Biochemist: The target is a cation-binding protein from Flavobacterium: MNLEKTLIKKENLGNLEKVLNSLHSDHQHSLELCWAIRVGIKQKIDPDRIKNYADWYYSNELAAHFEMEKEHIFPILGMENELVKKALTLQRKIKKHFTKNILIEKSLSRIEEDLEILIRFEERNIFAFIRNKMPSNQIIASLKNYSPEPNSQQWNDRFWQ

The starting minibinder is: MSGITLEELYDLWHANREFRFERRASLRENLPGDDWVDTFMEFQPSNDAIDDAIEALIEELLQ

Predicted starting complex, target first:
Amino acid sequence: MNLEKTLIKKENLGNLEKVLNSLHSDHQHSLELCWAIRVGIKQKIDPDRIKNYADWYYSNELAAHFEMEKEHIFPILGMENELVKKALTLQRKIKKHFTKNILIEKSLSRIEEDLEILIRFEERNIFAFIRNKMPSNQIIASLKNYSPEPNSQQWNDRFWQ
Amino acid sequence: MSGITLEELYDLWHANREFRFERRASLRENLPGDDWVDTFMEFQPSNDAIDDAIEALIEELLQ
């Protein structure tokens, strides 16, 4: 039975690594949004064009990404963990900026900054630590049903290129 | 509109935005790896308070 325990442990670590790699791929798309906002503001692109891309990205990728992390990833460290609390605070700030209807260029600038910081913080201070942890059986069960699919849609108005 | 115009507030906001971006870039250049992230996060509450104040003044003038 030592072999069975070893195979289950190896399968569980493989499932976690697959999920973290999928989230890392999401982070690259988020960093592209950050870059697009930066370029758009600097080159004085119409803020509505930038906002349209940001809102599309939030609705199609980012909102689900935040929910996935809150439901399945952050509990690995625990919801009272200080690193998790910092990430959740940044997620709330970012969500709040998406709801702004005036001073769009300012809210976009805050989104760009907070989103990059959140991604770098998560990769450095959350994902790196949980890659080697043994999640609880409950967390492992929730991860087995996760089936990450890349967003195949592309944004057409690529003003930053 | 005593003392400051919307144009002046927008100019101040743009200047502050460029300052925050340059600060991020400077920290990234001068600290190893991603250490700059932790340092930048320590200053965010103060920087956010400045941005909030500018935004509140602009919103007041737009009423």

Every structure and binding outcome here comes from prediction, not measurement.

What do the binder edits D38L and T39V do?

Structural biologist: The mutant is predicted to bind better and becomes the running best. In helix 2, D38 trades a salt bridge to target R124 and a hydrogen bond to target N125 for leucine packing against target F121. Position 39 has no steady target contact either way, so the nonpolar contact is a plausible cause, though neither edit is isolated.

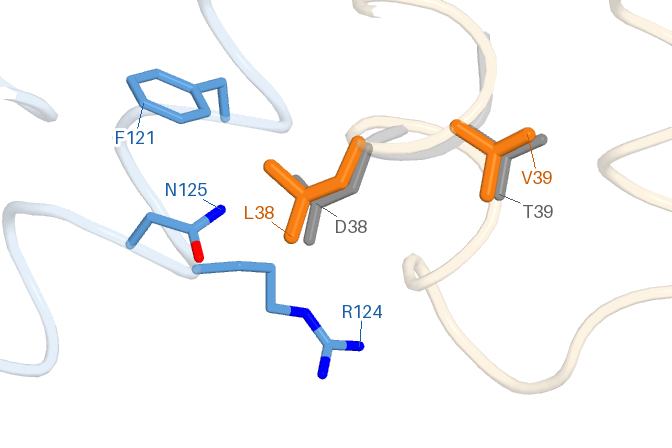
D38L and T39V are shown with old side chains gray, new ones orange, and target F121, R124 and N125 blue. Each close-up shows one of several predicted models, with close polar atoms joined by dashes; the text counts only contacts that most of the models share.

Biochemist: What about R17L with P32A?

Structural biologist: The pair is predicted to be neutral and is not kept. In helix 1, leucine still touches target S109 but lacks arginine's hydrogen bond to it and contact with target I41, which suggests those are dispensable. Loop position 32 stays off the interface.

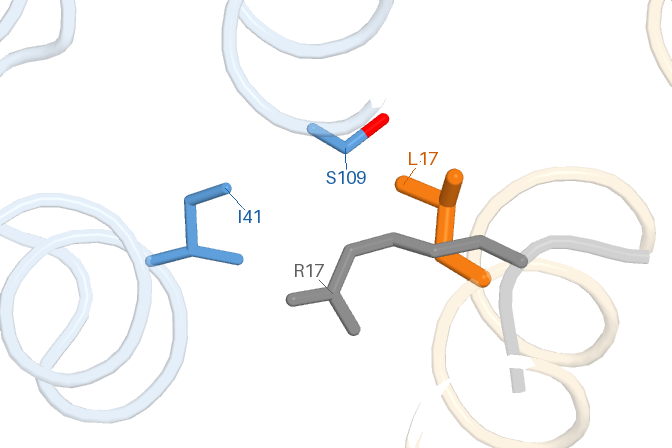
R17L is shown with target I41 and S109.

Biochemist: And R28K, F40N and I58L?

Structural biologist: This is expected to be a weaker binder. F40, in helix 2, lies against target E113 and I117, whereas asparagine only grazes I117. K28 preserves a salt bridge to target E116 and L58 still meets target L103, so losing the ring is the likeliest cost.

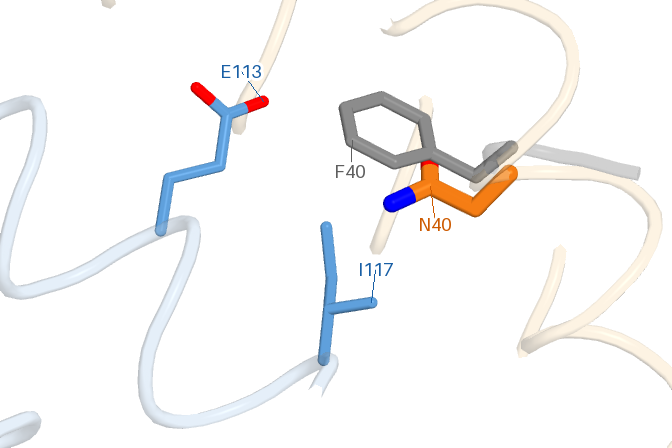
F40N is shown with target E113 and I117.

Biochemist: How do V37L, M41E and D52E fare?

Structural biologist: The modelled interface deteriorates sharply. All lie in helix 2. E41 pairs with target K86 but gives up methionine's packing against target I117 and F121. Binder positions 37 and 38 also leave F121, and E52 loses the salt bridge to target R110. Putting a charge beside the hydrophobic patch probably contributes.

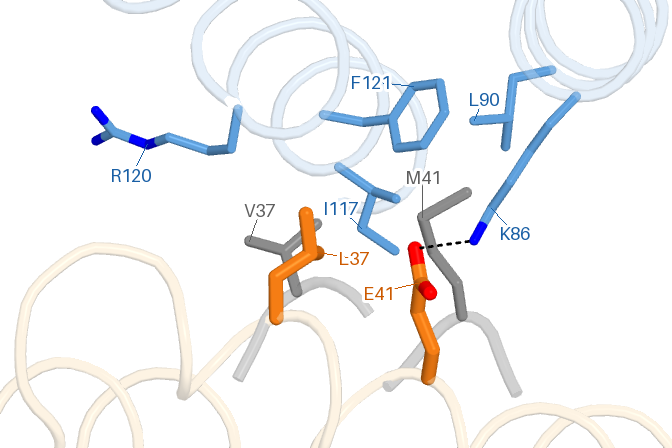
V37L and M41E appear with target K86, I117, R120 and F121.

Biochemist: What happens with F40K and E55V?

Structural biologist: The mutant is far less likely to bind, by the model. K40 keeps its neighbors and adds a salt bridge to target E113, though lysine may suit target I117 poorly. Further along helix 2, V55 retains target K106 but loses the salt bridge to target K100 and contact with target L103. Either edit could be responsible.

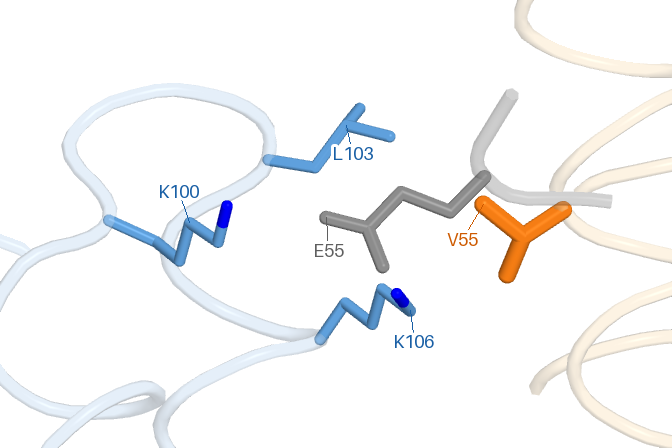
E55V appears with target K100, L103 and K106.

Biochemist: And R17G with Q44L?

Structural biologist: It is predicted to bind far worse, and the pose shifts. Leucine cannot make the hydrogen bonds from Q44, in helix 2, to target E113 and D114. Glycine gives up contact with target I41 and S109 and may loosen helix 1.

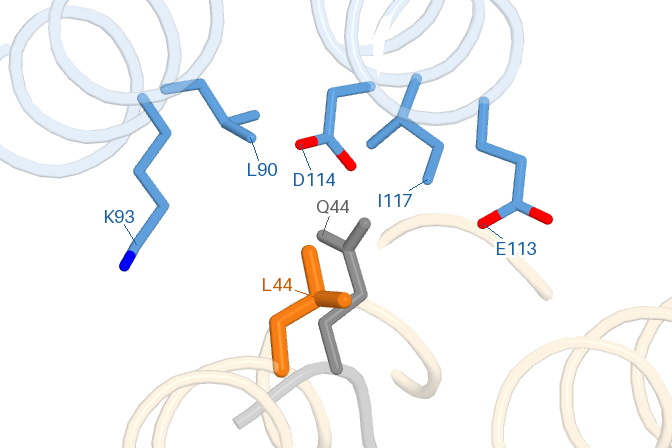
Q44L is drawn with target L90, E113, D114 and I117.

Biochemist: What comes of R20H, D34E and M41I?

Structural biologist: Predicted binding is about unchanged, so the running best stands. H20, in helix 1, loses the salt bridge to target E113 but also removes a positive charge near target R110, perhaps an even trade. Loop residue E34 largely withdraws from the target. I41 loses target K86 yet preserves the nonpolar packing against target I117 and F121.

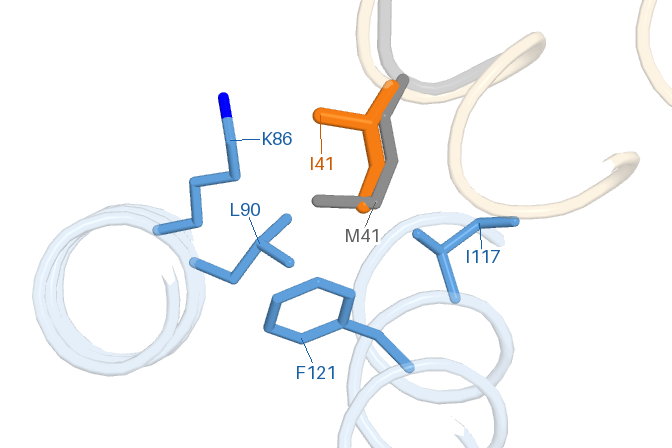
M41I is drawn with target K86, I117 and F121.

Biochemist: How about E8D and D48V?

Structural biologist: They are predicted to be strongly deleterious. Position 8, in helix 1, makes no steady target contact. D48, in helix 2, forms salt bridges with target K93 and R110, while valine merely rests against R110. The lost charge pairing probably outweighs any relief of repulsion from target E113.

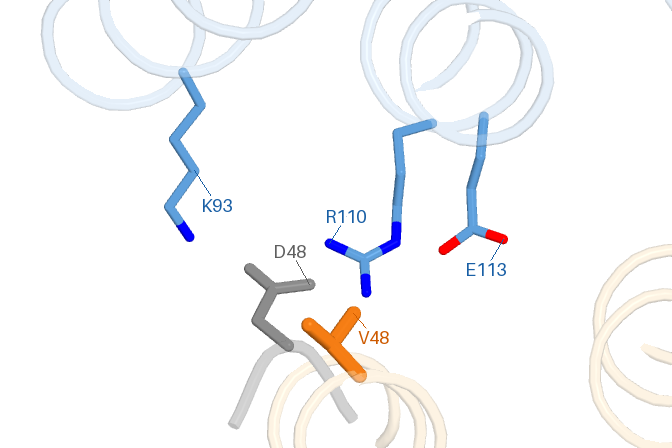
D48V is shown with target K93, R110 and E113.

Biochemist: And Q44A with D51G?

Structural biologist: The modelled interface deteriorates. Alanine removes the hydrogen bonds to target E113 and D114, and glycine removes a salt bridge to target R110. Glycine may also destabilize helix 2, so the blame cannot be divided.

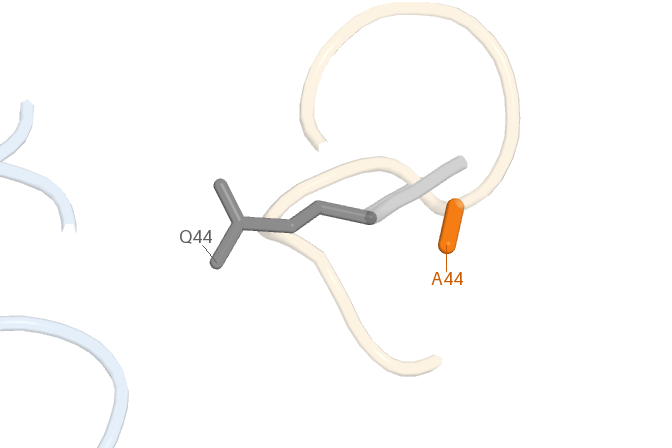
Q44A is shown with the old binder laid onto the new pose and no target residue close enough to draw.

Biochemist: What do F40W and D51W give?

Structural biologist: A weaker binder is expected. W40 keeps phenylalanine's target partners. W51 spreads across target K106, S109 and R110 without the salt bridge, and binder E55 loses its pairing with target K100. Extra bulk apparently does not compensate.

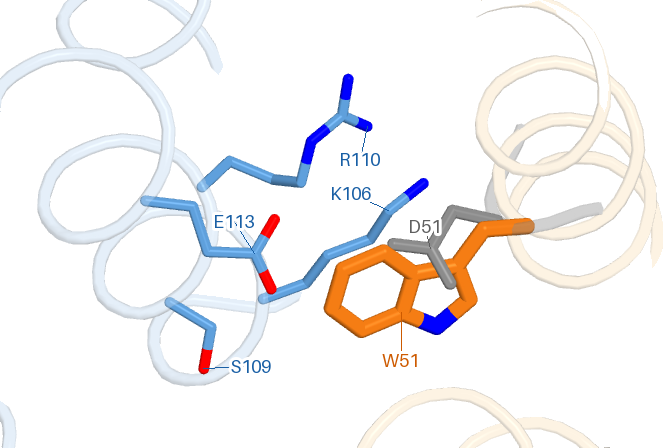
D51W appears with target K106, S109 and R110.

Biochemist: What about R17M, D52P and E55D?

Structural biologist: This mutant is predicted to bind worse. M17 keeps arginine's packing without its hydrogen bond, and D55 pairs with target K100 and K106. Binder positions 52 and 48 both lose salt bridges to target R110. Proline is a natural suspect, since it interrupts a helix's backbone hydrogen bonding.

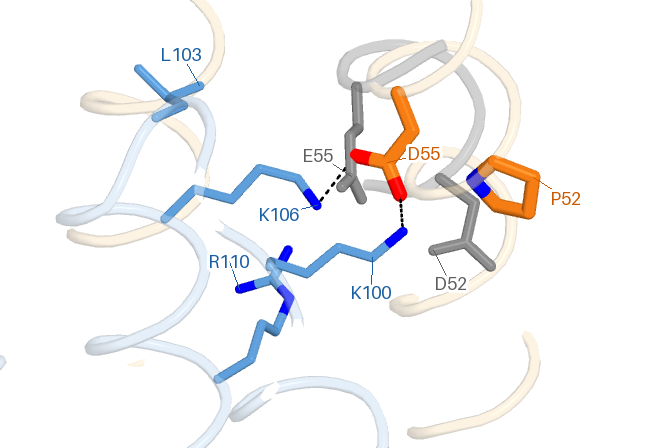
E55D and D52P appear with target K100, L103, K106 and R110.

Biochemist: And Y10I, R17K and D51M?

Structural biologist: By the model, it is less likely to bind. In helix 1, I10 loses tyrosine's contact with target L103, and K17 keeps only packing against target S109. M51 just brushes target R110, without a salt bridge. These losses may add up.

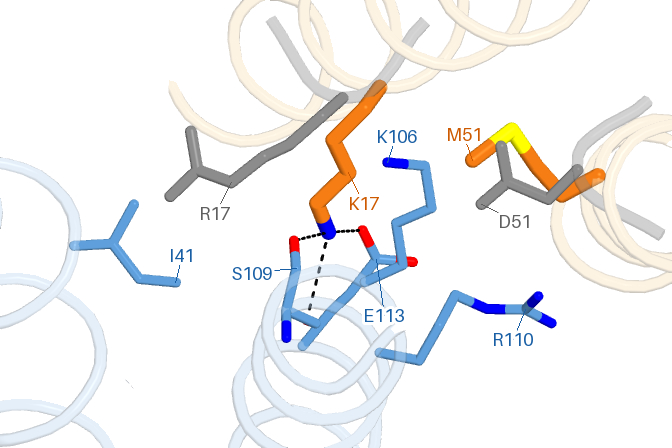
R17K and D51M are drawn with target I41, S109 and R110.

Biochemist: How do Y10R, R28K and L38D turn out?

Structural biologist: They are predicted to be neutral and are left behind. R10 leaves target L103, K28 still pairs with target E116, and D38 regains target R124 and N125 in place of F121. Leucine at 38 therefore looks optional, at least alongside these edits.

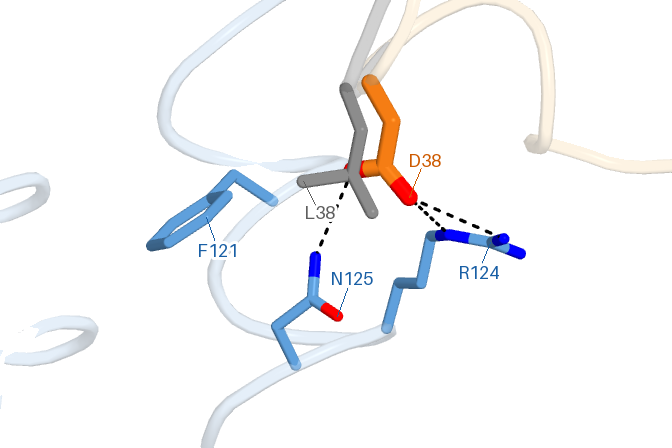
L38D is drawn with target F121, R124 and N125.

Biochemist: What about R28K with D51T?

Structural biologist: The modelled interface improves, and both edits join the running best. K28, in helix 1, holds the salt bridge to target E116. T51 stays against target R110 without a charge, while binder E55 takes up a salt bridge to that arginine and binder R20 no longer sits near it. That rearrangement may help, but neither edit is tested alone.

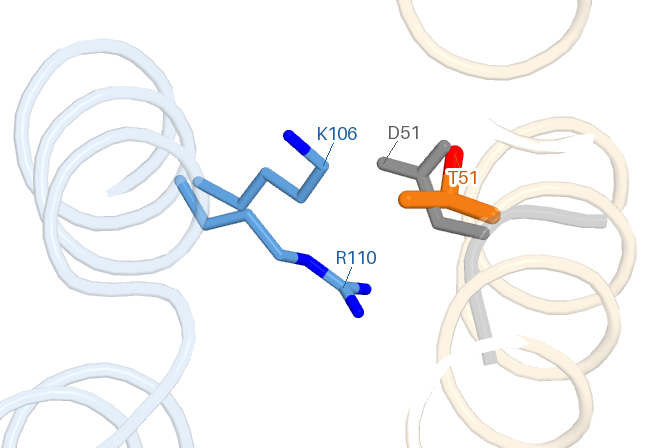
D51T is shown with target K106 and R110.

Biochemist: And R17L, F21Y and Q44M?

Structural biologist: The set is predicted to be deleterious. L17 loses polar bonds to target S109 and E112, and Y21 still lies against target R38. M44 touches target I117 but loses the hydrogen bonds to target E113 and D114. That seems the likelier cost, given the other replacements of Q44 and the earlier tolerance of L17.

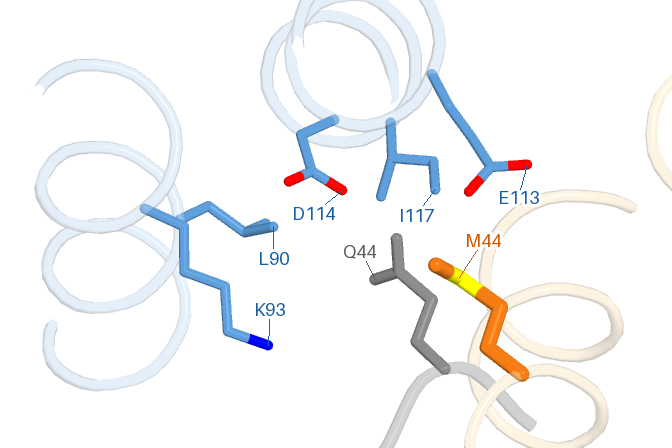
Q44M is shown with target E113, D114 and I117.

Biochemist: What happens with W13M, R17L and F19Y?

Structural biologist: This is expected to be a stronger binder, and it becomes the running best. All sit in helix 1. M13 keeps target K106 and releases target S109, while L17 now nestles against target E105, K106 and S109. Y19 has no steady target contact. The smaller residue at 13 may give leucine room, which could explain why earlier R17L mutants show no gain.

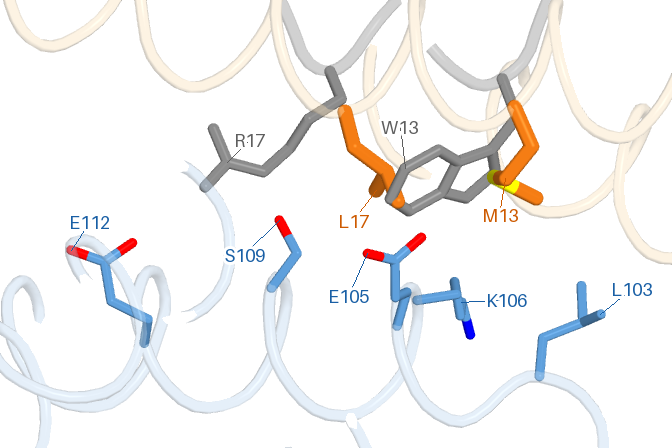
R17L and W13M appear with target E105, K106, S109 and E112.

Biochemist: How about F21D, W36H and V37W?

Structural biologist: The mutant is predicted to bind far worse. D21, in helix 1, loses target R38 despite its complementary charge. Early in helix 2, H36 loses tryptophan's packing against target E116, I117 and R120, and W37 exchanges target F121 for I117. The loss of broad aromatic surfaces at 21 and 36 probably matters.

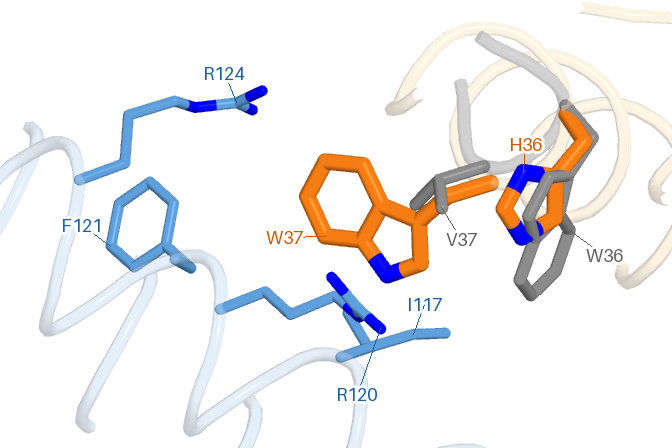
V37W and W36H appear with target I117, R120 and F121, with the old binder laid onto the new pose.

Biochemist: And R24Q with L38I?

Structural biologist: It is less likely to bind, by the model. R24, in helix 1, forms salt bridges with target E112 and E116, which neutral glutamine scarcely reaches. I38 also loses target F121. Since position 38 seems flexible in its needs, the missing positive charge is the likelier cause.

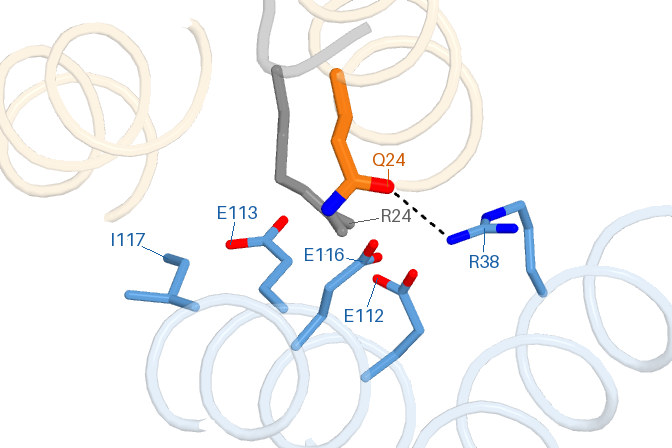
R24Q is drawn with target E112, E113 and E116.

Biochemist: Which design is best overall?

Structural biologist: The one carrying W13M, R17L, F19Y, R28K, D38L, T39V and D51T, which is predicted to bind far better than the start: MSGITLEELYDLMHANLEYRFERRASLKENLPGDDWVLVFMEFQPSNDAITDAIEALIEELLQ

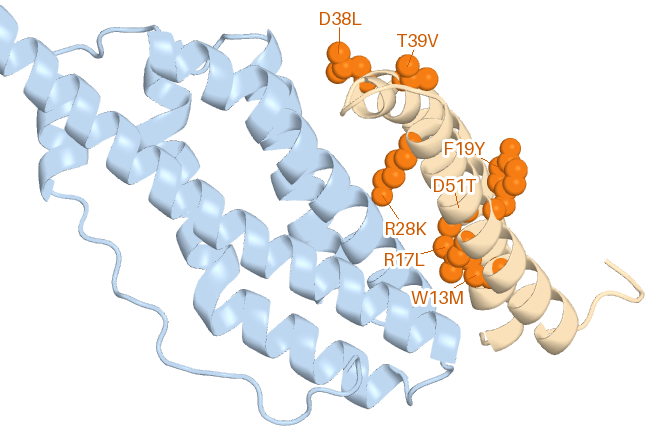
The whole final complex shows the target pale blue, the binder pale orange and side chains that differ from the start as orange spheres.

Biochemist: What does this target want from a binder?

Structural biologist: The predictions favor nonpolar packing flanked by matched charges, though grouped edits make individual roles inferences. Binder W36, V37, L38, F40 and methionine or isoleucine at 41 cover the patch around target I117 and F121, while an aromatic ring at 21 meets target R38. Binder R24 and a positive residue at 28 face target E112 and E116, and binder Q44 hydrogen-bonds to target E113 and D114. Acidic residues at 48 and 55 complement target K93, R110, K100 and K106. Near target K106, the predictions favor binder M13 together with L17, and threonine at 51.

They disfavor designs that put polar or charged residues at 40 or 41, strip the large rings from 21 and 36, neutralize 24, 48 or 55, replace Q44, or bring glycine or proline into the helices.